The starting design is a minibinder of 85 residues, directed at a diguanylate cyclase from Aliivibrio finisterrensis.

Target sequence, possibly one domain of the protein: MASVVAGFGMAIPNIFSTALVNYKHQVGTAGASELRLPTGKSVYSADKRNVSSWLELVDVARCDALLQCGNRQAFAEDLAHYQKRYRDSKAEWNLGVFILDVNGLKAINDQYGHDLGDELIRTSSSHISALLSENGSLYRIGGDEFALLTKGMTRKECTLLAEQLHVSQESLKFFDKEGKAYDANYSIGWSCSDNADLFKMFTIADESMYQDKREYYLHL

Starting design: SVDEALRARGIDLEAAYERFEAAIPDADGAELFELIRELNSYVSGNLDDIVLEGVGEESRRLKEALFDFRERVARLIQARIDELQ

Predicted starting complex, target first:
Amino acid sequence: MASVVAGFGMAIPNIFSTALVNYKHQVGTAGASELRLPTGKSVYSADKRNVSSWLELVDVARCDALLQCGNRQAFAEDLAHYQKRYRDSKAEWNLGVFILDVNGLKAINDQYGHDLGDELIRTSSSHISALLSENGSLYRIGGDEFALLTKGMTRKECTLLAEQLHVSQESLKFFDKEGKAYDANYSIGWSCSDNADLFKMFTIADESMYQDKREYYLHL
Amino acid sequence: SVDEALRARGIDLEAAYERFEAAIPDADGAELFELIRELNSYVSGNLDDIVLEGVGEESRRLKEALFDFRERVARLIQARIDELQ
Repeated sequence: MASVVAGFGMAIPNIFSTALVNYKHQVGTAGASELRLPTGKSVYSADKRNVSSWLELVDVARCDALLQCGNRQAFAEDLAHYQKRYRDSKAEWNLGVFILDVNGLKAINDQYGHDLGDELIRTSSSHISALLSENGSLYRIGGDEFALLTKGMTRKECTLLAEQLHVSQESLKFFDKEGKAYDANYSIGWSCSDNADLFKMFTIADESMYQDKREYYLHL
Repeated sequence: SVDEALRARGIDLEAAYERFEAAIPDADGAELFELIRELNSYVSGNLDDIVLEGVGEESRRLKEALFDFRERVARLIQARIDELQ
């Protein structure tokens, strides 16, 4: 399955995203005169413009334009990376893949405009992020689609997270600029690493999400 | 008919099925990932359009047809995934 990762343009290697988080943290904690890039290259504070340009390029390549999360390319790269580690290490990791799809985004955009649709997406993203531990990473893989990658969580822990995501949305609301409330809702599917090939985990999660979506839309 | 009602809304499931069917046989893993995403976007968008026009028995039948369509395409994609493994 290496071709899935290789098909996404000028991709940064999967382990690079972990090092990038550490690098951004170092820059954000201030005072450091020397920083280590994932390539092993060191930069000094006098070279901050070169580092800033590199961070902007990586952000465009791996980050969502609207949200503080990974994009579709980052998800594919990170999943492939951790699938490889899981295969090589056998049961060292409990890898979980969740697929979430925000219901009704096109309807909101068409009726009320893209600003309210963006608010629905921000509210959903913030809600999902608030339920994650440090073991979960969030990605926006489409206009109304999110993926969640969990590492080091057991099947029982993944099941509890899925239940929390499903139940907690019952009271989730977002608001227009005038304070009018609208209901937010998403469909959820997930898969755990005991079925751990790259496409099987993704397709099981995607199929599970579509069963949840079918339930929602057919009962409207 | 359900097909006629969908076409009146600009939804041609036969044409969409043919487009997906044509793209799948030679798709690699990256292309299959994108095809799943394109399928999901297509279905979600049309579900929302149907809901905007109202809910009820006719609406339910149109949504069922979209889910049946998605299942047909998903089976083609799954068969291709199985070939690559």

The binder lays its third and fourth helices across a largely helical face of the target. At one end, binder Phe33 and Ile36 meet target Phe202. In the middle, binder Asn40 and Arg70 make polar contacts around target Asp206, and at the far end several binder side chains gather around target Tyr217 and Leu218. All structures and binding outcomes here are computed by a prediction model, not measured.

## Design 1: position 67

Binder Phe67 lies against target Tyr210, Lys213, Arg214, Tyr217 and Leu218. What does F67L do to the starting design?

It is predicted to be very harmful, and the model finds no reliable placement for the binder. Leucine is still hydrophobic, but probably covers this broad patch less well than a flat ring.

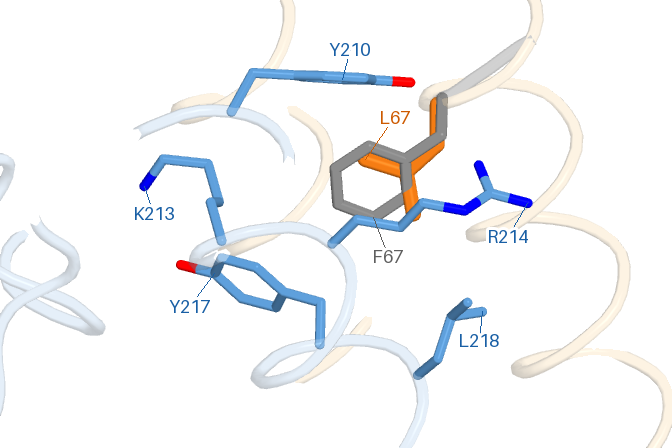
F67L beside target Tyr210, Lys213, Arg214, Tyr217 and Leu218, with the old side chain gray, the new one orange and target residues blue. Only one of the repeated predictions is pictured each time, with dashes for its possible hydrogen bonds; some don't hold up in repeat predictions, and the text doesn't count them.

## Design 2: position 81

Near the end of helix 4, binder Ile81 rests on target Phe199 and Thr203. How does I81L fare?

It outperforms the start in silico and becomes the running best. Leu81 touches the same residues, so the contacts do not explain the gain, though leucine's greater preference for helices may contribute.

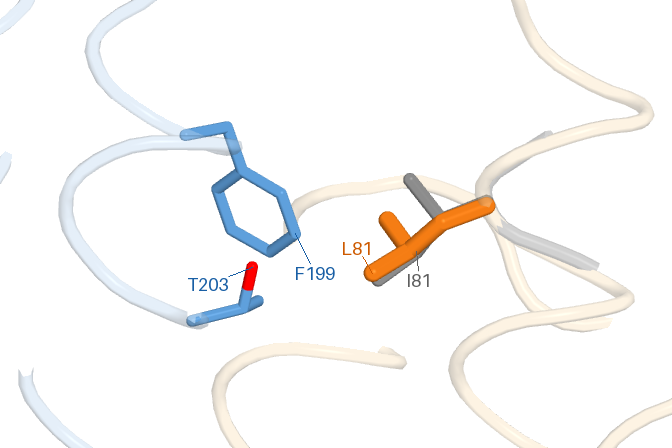
I81L with target Phe199 and Thr203.

## Design 3: position 47

Binder Leu47, in helix 3, leans on target Tyr217. What happens with L47F?

The design is predicted to bind far more weakly than the running best, with no dependable pose. Aromatic rings can pair well, but this one may be too bulky and rigid for the space.

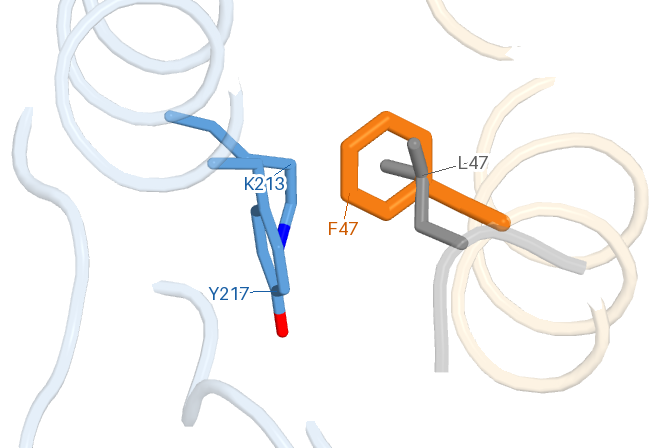
L47F with target Lys213 and Tyr217.

## Design 4: position 63

Binder Lys63, in helix 4, lies along target Tyr217 and hydrogen-bonds to its backbone. Can arginine take its place, as K63R?

This design underperforms badly in silico. The binder shifts, and Arg63 has no lasting contact with the target. Since the charge is unchanged, the larger guanidinium tip is a plausible cause.

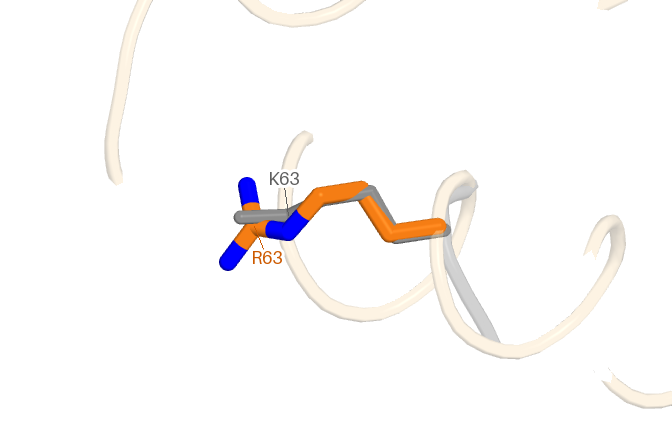
K63R, with the old binder laid onto the new pose and no target residue near enough to draw.

## Design 5: position 48

Binder Asp48, in helix 3, nestles against target Gly104, Lys106 and Ala107, hydrogen-bonding to the backbone of Leu105, Lys106 and Ala107 and to Tyr217. What follows from D48E?

Predicted binding is much weaker. The binder docks differently, with Glu48 bonding to target Ser137 and Lys151 and lying near the like-charged Asp78. Aspartate seems to cap the start of a target helix, a job for which an extra methylene may give the wrong reach.

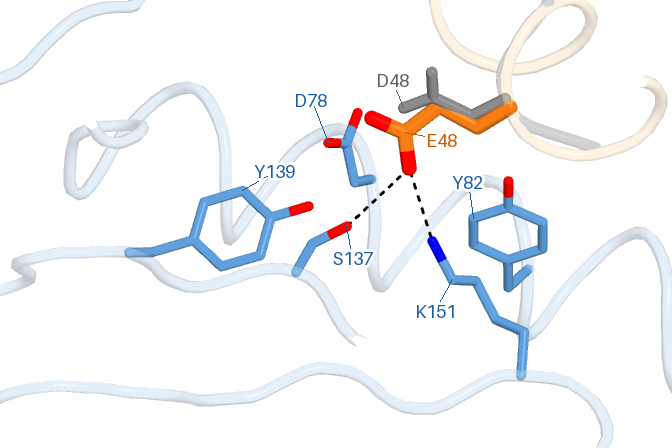
D48E, with the old binder laid onto the new pose, near target Asp78, Ser137 and Lys151.

## Design 6: position 47

The running best still has Leu47 against target Tyr217. How does the smaller side chain of L47V compare?

It is predicted to be very harmful. The pose moves and Val47 makes no stable contact. Farther away, binder Phe33 loses target Arg72 and Phe75, and binder Ile36 loses target Phe202. Together with design 3, this suggests a site closely fitted to leucine's length and shape.

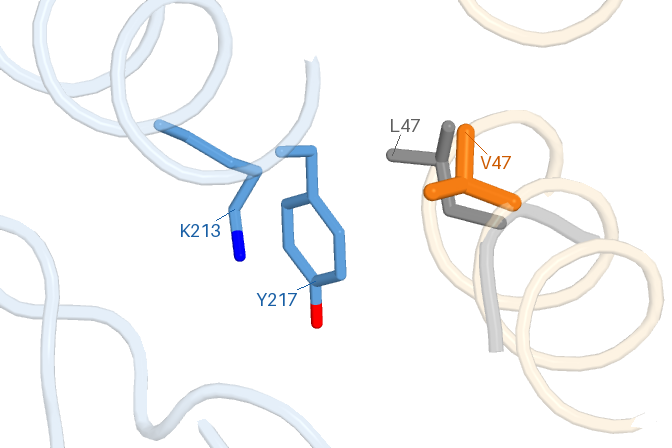
L47V with target Lys213 and Tyr217.

## Design 7: position 67

F67Y adds a hydroxyl to the binder ring that spans the target from Tyr210 to Leu218. What difference does it make?

The design falls far below the running best in silico. The binder adopts another pose, leaving Tyr67 without a consistent partner. The original site may lack room or a hydrogen-bond partner for the hydroxyl.

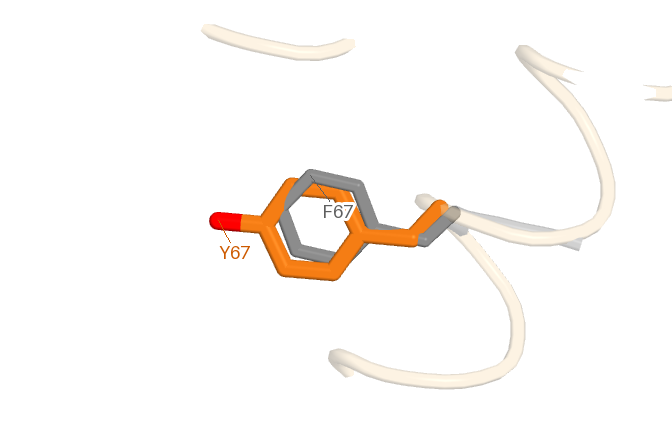
F67Y, with the old binder laid onto the new pose and no target residue near enough to draw.

## Design 8: position 34

Binder Glu34, in helix 3, lies against target Arg72 and forms a salt bridge with it. What comes of shortening it with E34D?

The edit is predicted to be helpful and joins Leu81 in the running best. Asp34 keeps the salt bridge without the packing, and binder Gln85 gains a distant hydrogen bond to target Asp197. These changes offer no clear explanation.

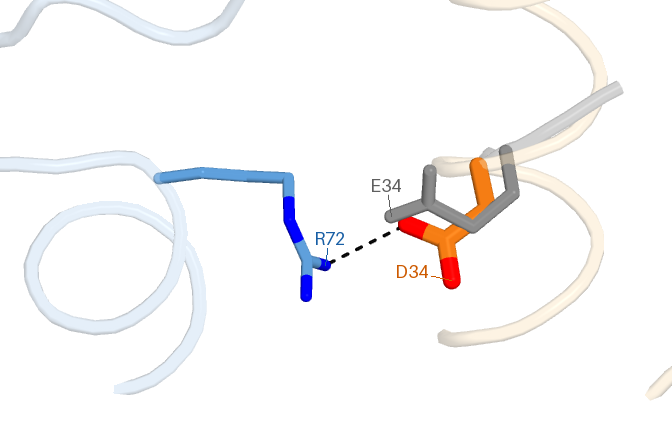
E34D with target Arg72.

## Design 9: position 60

Binder Arg60, in helix 4, only grazes target Leu218 in the running best. Does R60K matter?

The design is predicted to bind more weakly and is set aside. Lys60 brushes the same residue just as lightly, so the contacts leave the loss unexplained.

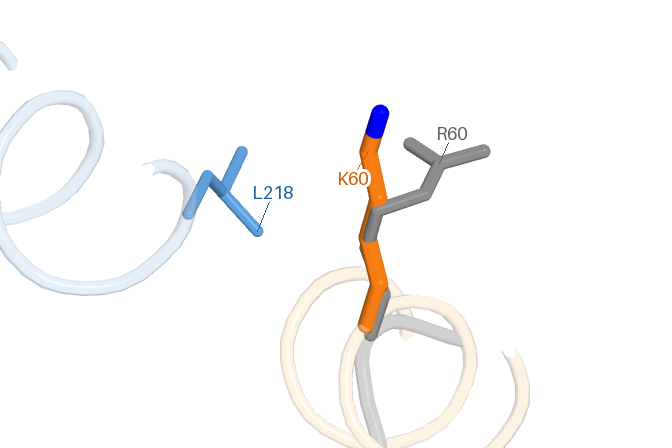
R60K with target Leu218.

## Design 10: positions 33, 37 and 52

Binder Phe33 sits against target Arg72, Phe75, Ile141 and Phe202. Binder Arg37 touches target Ile141, bonds to its backbone and crowds the like-charged Arg72, while binder Leu52 meets target Ala107 and Gln111. How does F33Y/R37S/L52F perform?

It underperforms by a wide margin in silico, and no credible pose emerges. A hydroxyl in a hydrophobic patch, lost packing at 37 or added bulk at 52 could each be responsible.

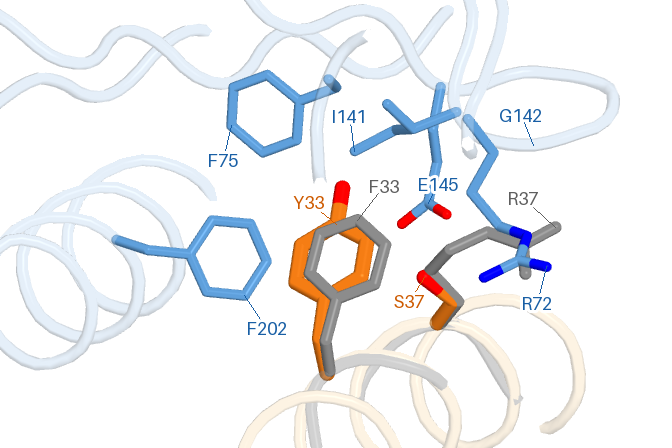
F33Y and R37S, laid onto the earlier design's pose, near target Arg72, Phe75, Ile141 and Phe202.

## Design 11: positions 29, 37 and 74

Binder Gly29 scarcely reaches target Phe199, binder Arg37 still lies by target Arg72 and Ile141, and binder Ala74 has no regular partner. What is the effect of G29Q/R37V/A74M?

The design is predicted to bind more tightly, and all three edits carry forward. Gln29 rests on target Phe199, Val37 on Arg72 and Ile141, and Met74 skims Asp206. Binder Asp48 and Phe67 pick up contacts, while Ser44 and Gln85 lose hydrogen bonds. Relieving charge repulsion and replacing a helical glycine could both help, but no edit can be credited alone.

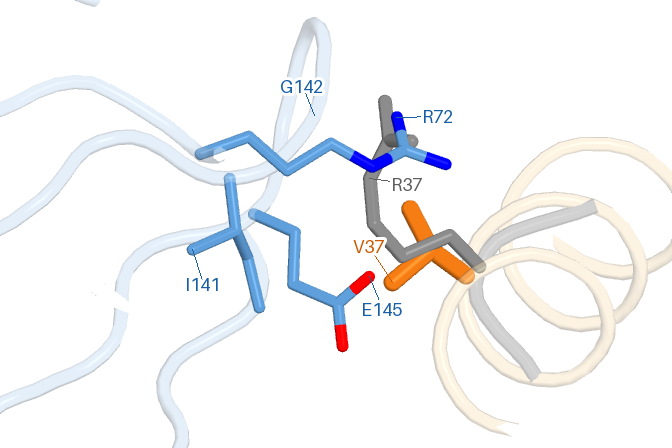
R37V with target Arg72, Ile141, Gly142 and Glu145.

## Design 12: positions 34, 43 and 74

Binder Asp34 pairs with target Arg72, Val43 touches target Tyr210, and Met74 lies at the edge of target Asp206. Where does D34Y/V43I/M74R land?

The combination is predicted to be harmless but no better, so the running best stands. Tyr34 trades the salt bridge for packing on target Arg72, Arg74 forms a salt bridge with Asp206, and Ile43 hardly meets Tyr210. Binder Ser44 gains hydrogen bonds as Asn40 loses hold of target Tyr210, so gains and losses may cancel.

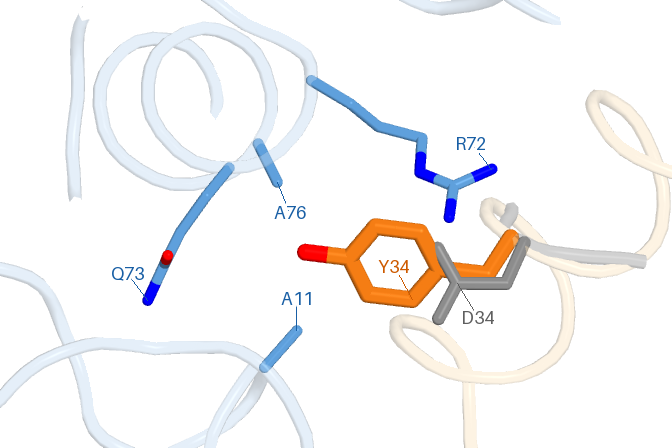
D34Y with target Arg72, Gln73 and Ala76.

## Design 13: positions 33, 48 and 74

Binder Phe33 now reaches target Phe199 as well, Asp48 holds the target backbone from Leu105 to Ala107, and Met74 brushes target Asp206. What does F33L/D48E/M74L bring?

Binding is predicted to be far weaker, and the model cannot place the binder with confidence. D48E was very harmful alone in design 5 and may be enough to explain this, leaving the other edits unjudged.

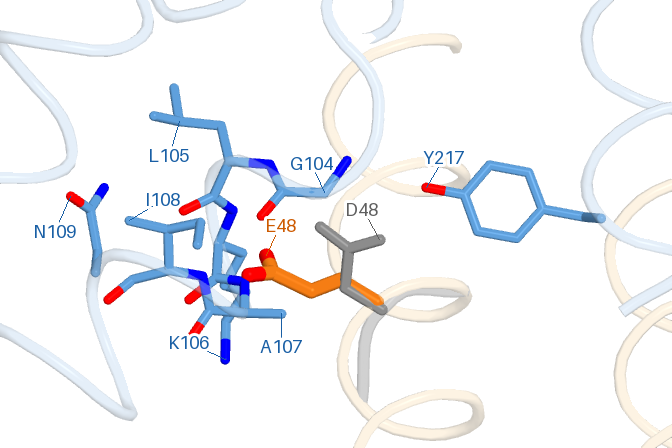
D48E, laid onto the earlier design's pose, near target Gly104, Leu105, Lys106, Ala107 and Tyr217.

## Design 14: position 29

Binder Gln29, in helix 3, lies on target Phe199. How does the large ring of Q29W compare?

The design is level with the running best in silico and is not kept. Trp29 has the same partner, which suggests that this edge has room for bulk but does not reward it.

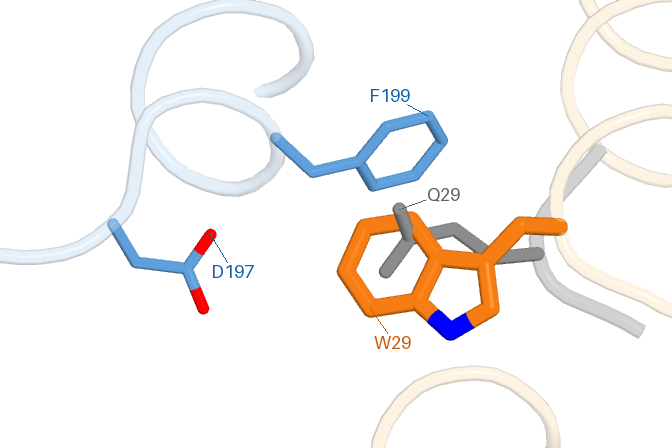
Q29W with target Asp197 and Phe199.

## Design 15: positions 36, 60 and 67

Binder Ile36 touches target Phe202, Arg60 now rests on target Leu218 and bonds to its backbone, and Phe67 covers its usual patch. What happens with I36L/R60M/F67L?

The set is predicted to be harmful. Leu36 adds contact with target Asp206, and binder Asp68 gains a salt bridge to target Arg214. However, Met60 loses the backbone bond and Leu67 misses target Lys213 and Tyr217. Leucine can evidently sit at 67 in this background, and its smaller footprint fits design 1, but the blame cannot be divided.

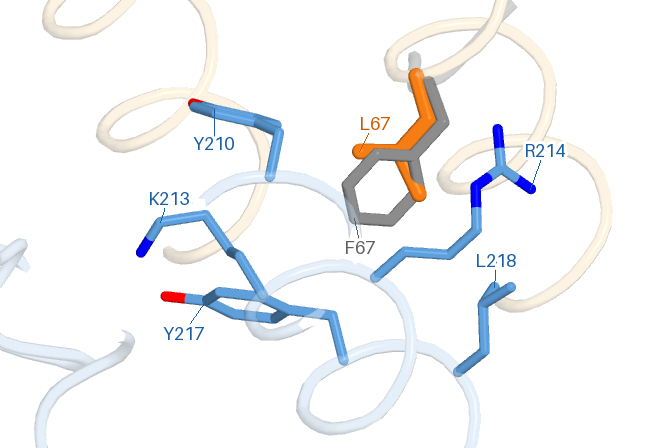
F67L with target Tyr210, Lys213, Arg214, Tyr217 and Leu218.

## Design 16: positions 40, 70 and 81

Binder Asn40 hydrogen-bonds to target Glu145, Asp206 and Tyr210. Binder Arg70 lies on Tyr210 and forms salt bridges with target Asp206 and Glu207, and binder Leu81 touches target Phe199. How does N40W/R70A/L81Y do?

It underperforms severely in silico. Trp40 keeps the bond to target Asp206 and spreads over Met209, Tyr210 and Lys213, while Tyr81 reaches Asp197, Phe199 and Lys200. Ala70 falls out of contact, and the bond to target Glu145 is gone. The added packing may not repay the lost polar interactions, though the edits are not tested separately.

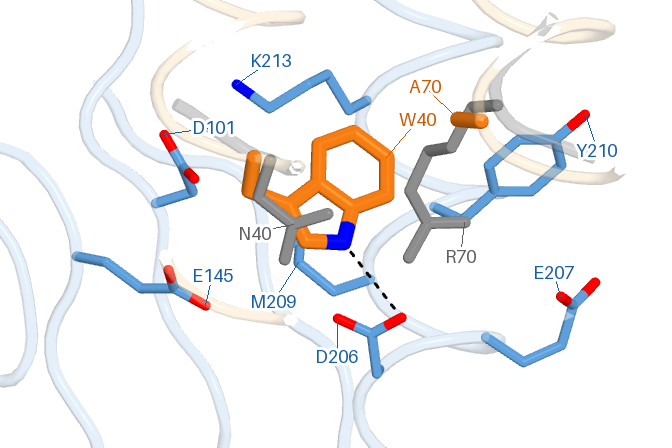
N40W and R70A near target Glu145, Asp206, Glu207, Met209, Tyr210 and Lys213.

## Design 17: position 34

Binder Asp34 has its salt bridge to target Arg72. What does a return to glutamate, D34E, do?

Predicted binding is about the same, and Asp34 stays. Glu34 makes the same salt bridge. The advantage seen in design 8 may therefore depend on the surrounding residues.

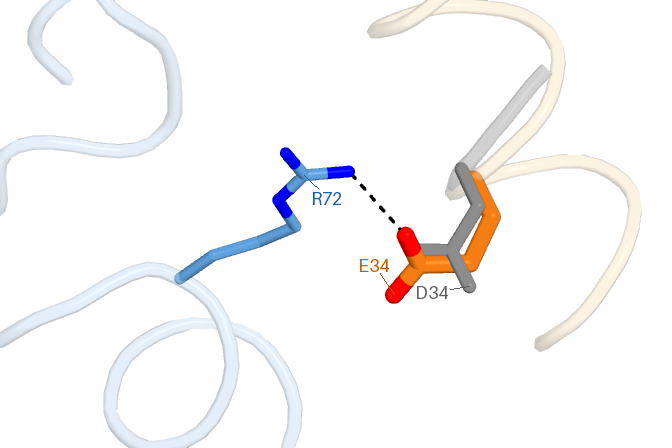
D34E with target Arg72.

## Design 18: position 63

Binder Lys63 still lies along target Tyr217 and bonds to its backbone. What is the result of K63V?

The edit is predicted to be harmless, with no gain, and is not adopted. Val63 gives up the hydrogen bond but touches target Tyr217 and Leu218, while binder Phe67 loses Leu218. Alongside design 4, this suggests that fit matters more here than positive charge.

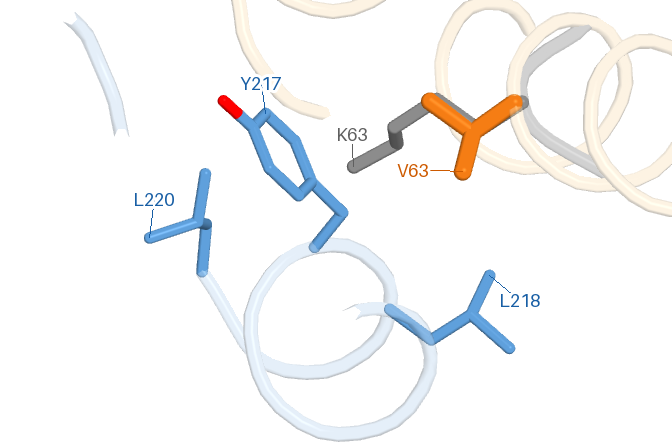
K63V with target Tyr217, Leu218 and Leu220.

## The resulting binder

The overall best is design 11, which differs from the start by G29Q/E34D/R37V/A74M/I81L. It far outperforms the start in silico, and its interface is predicted with confidence.

Final sequence: SVDEALRARGIDLEAAYERFEAAIPDADQAELFDLIVELNSYVSGNLDDIVLEGVGEESRRLKEALFDFRERVMRLIQARLDELQ

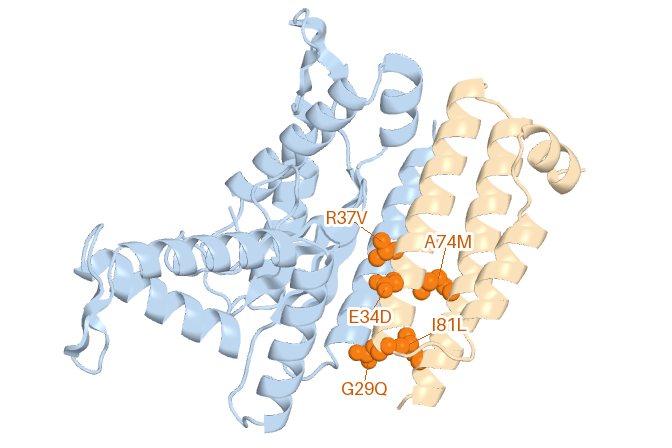
The whole final complex, with the target pale blue, the binder pale orange and the side chains that differ from the start as orange spheres.

## What this target wants

The predictions favor a close fit around target Tyr217 and the neighboring backbone: binder Leu47, Phe67 and a short carboxylate at 48. Even conservative edits are costly here, so avoid phenylalanine or valine at 47, leucine or tyrosine at 67, and glutamate at 48. Nearby, binder position 63 accepts lysine or valine but not arginine, whereas 60 does better with arginine than lysine.

In the middle, the predictions favor keeping binder Asn40 and Arg70 against target Glu145, Asp206, Glu207 and Tyr210. At the other end, they favor Phe33 and Ile36 on the hydrophobic patch around target Phe202, and a small nonpolar Val37 beside target Arg72 and Ile141. The evidence for these positions comes only from combined edits.

The rim appears more forgiving. Binder position 29 takes glutamine or tryptophan, 34 takes either acid in the final background, and 81 does better with leucine than isoleucine. Overall, the predictions favor preserving the closely fitted side chains and seeking gains around them.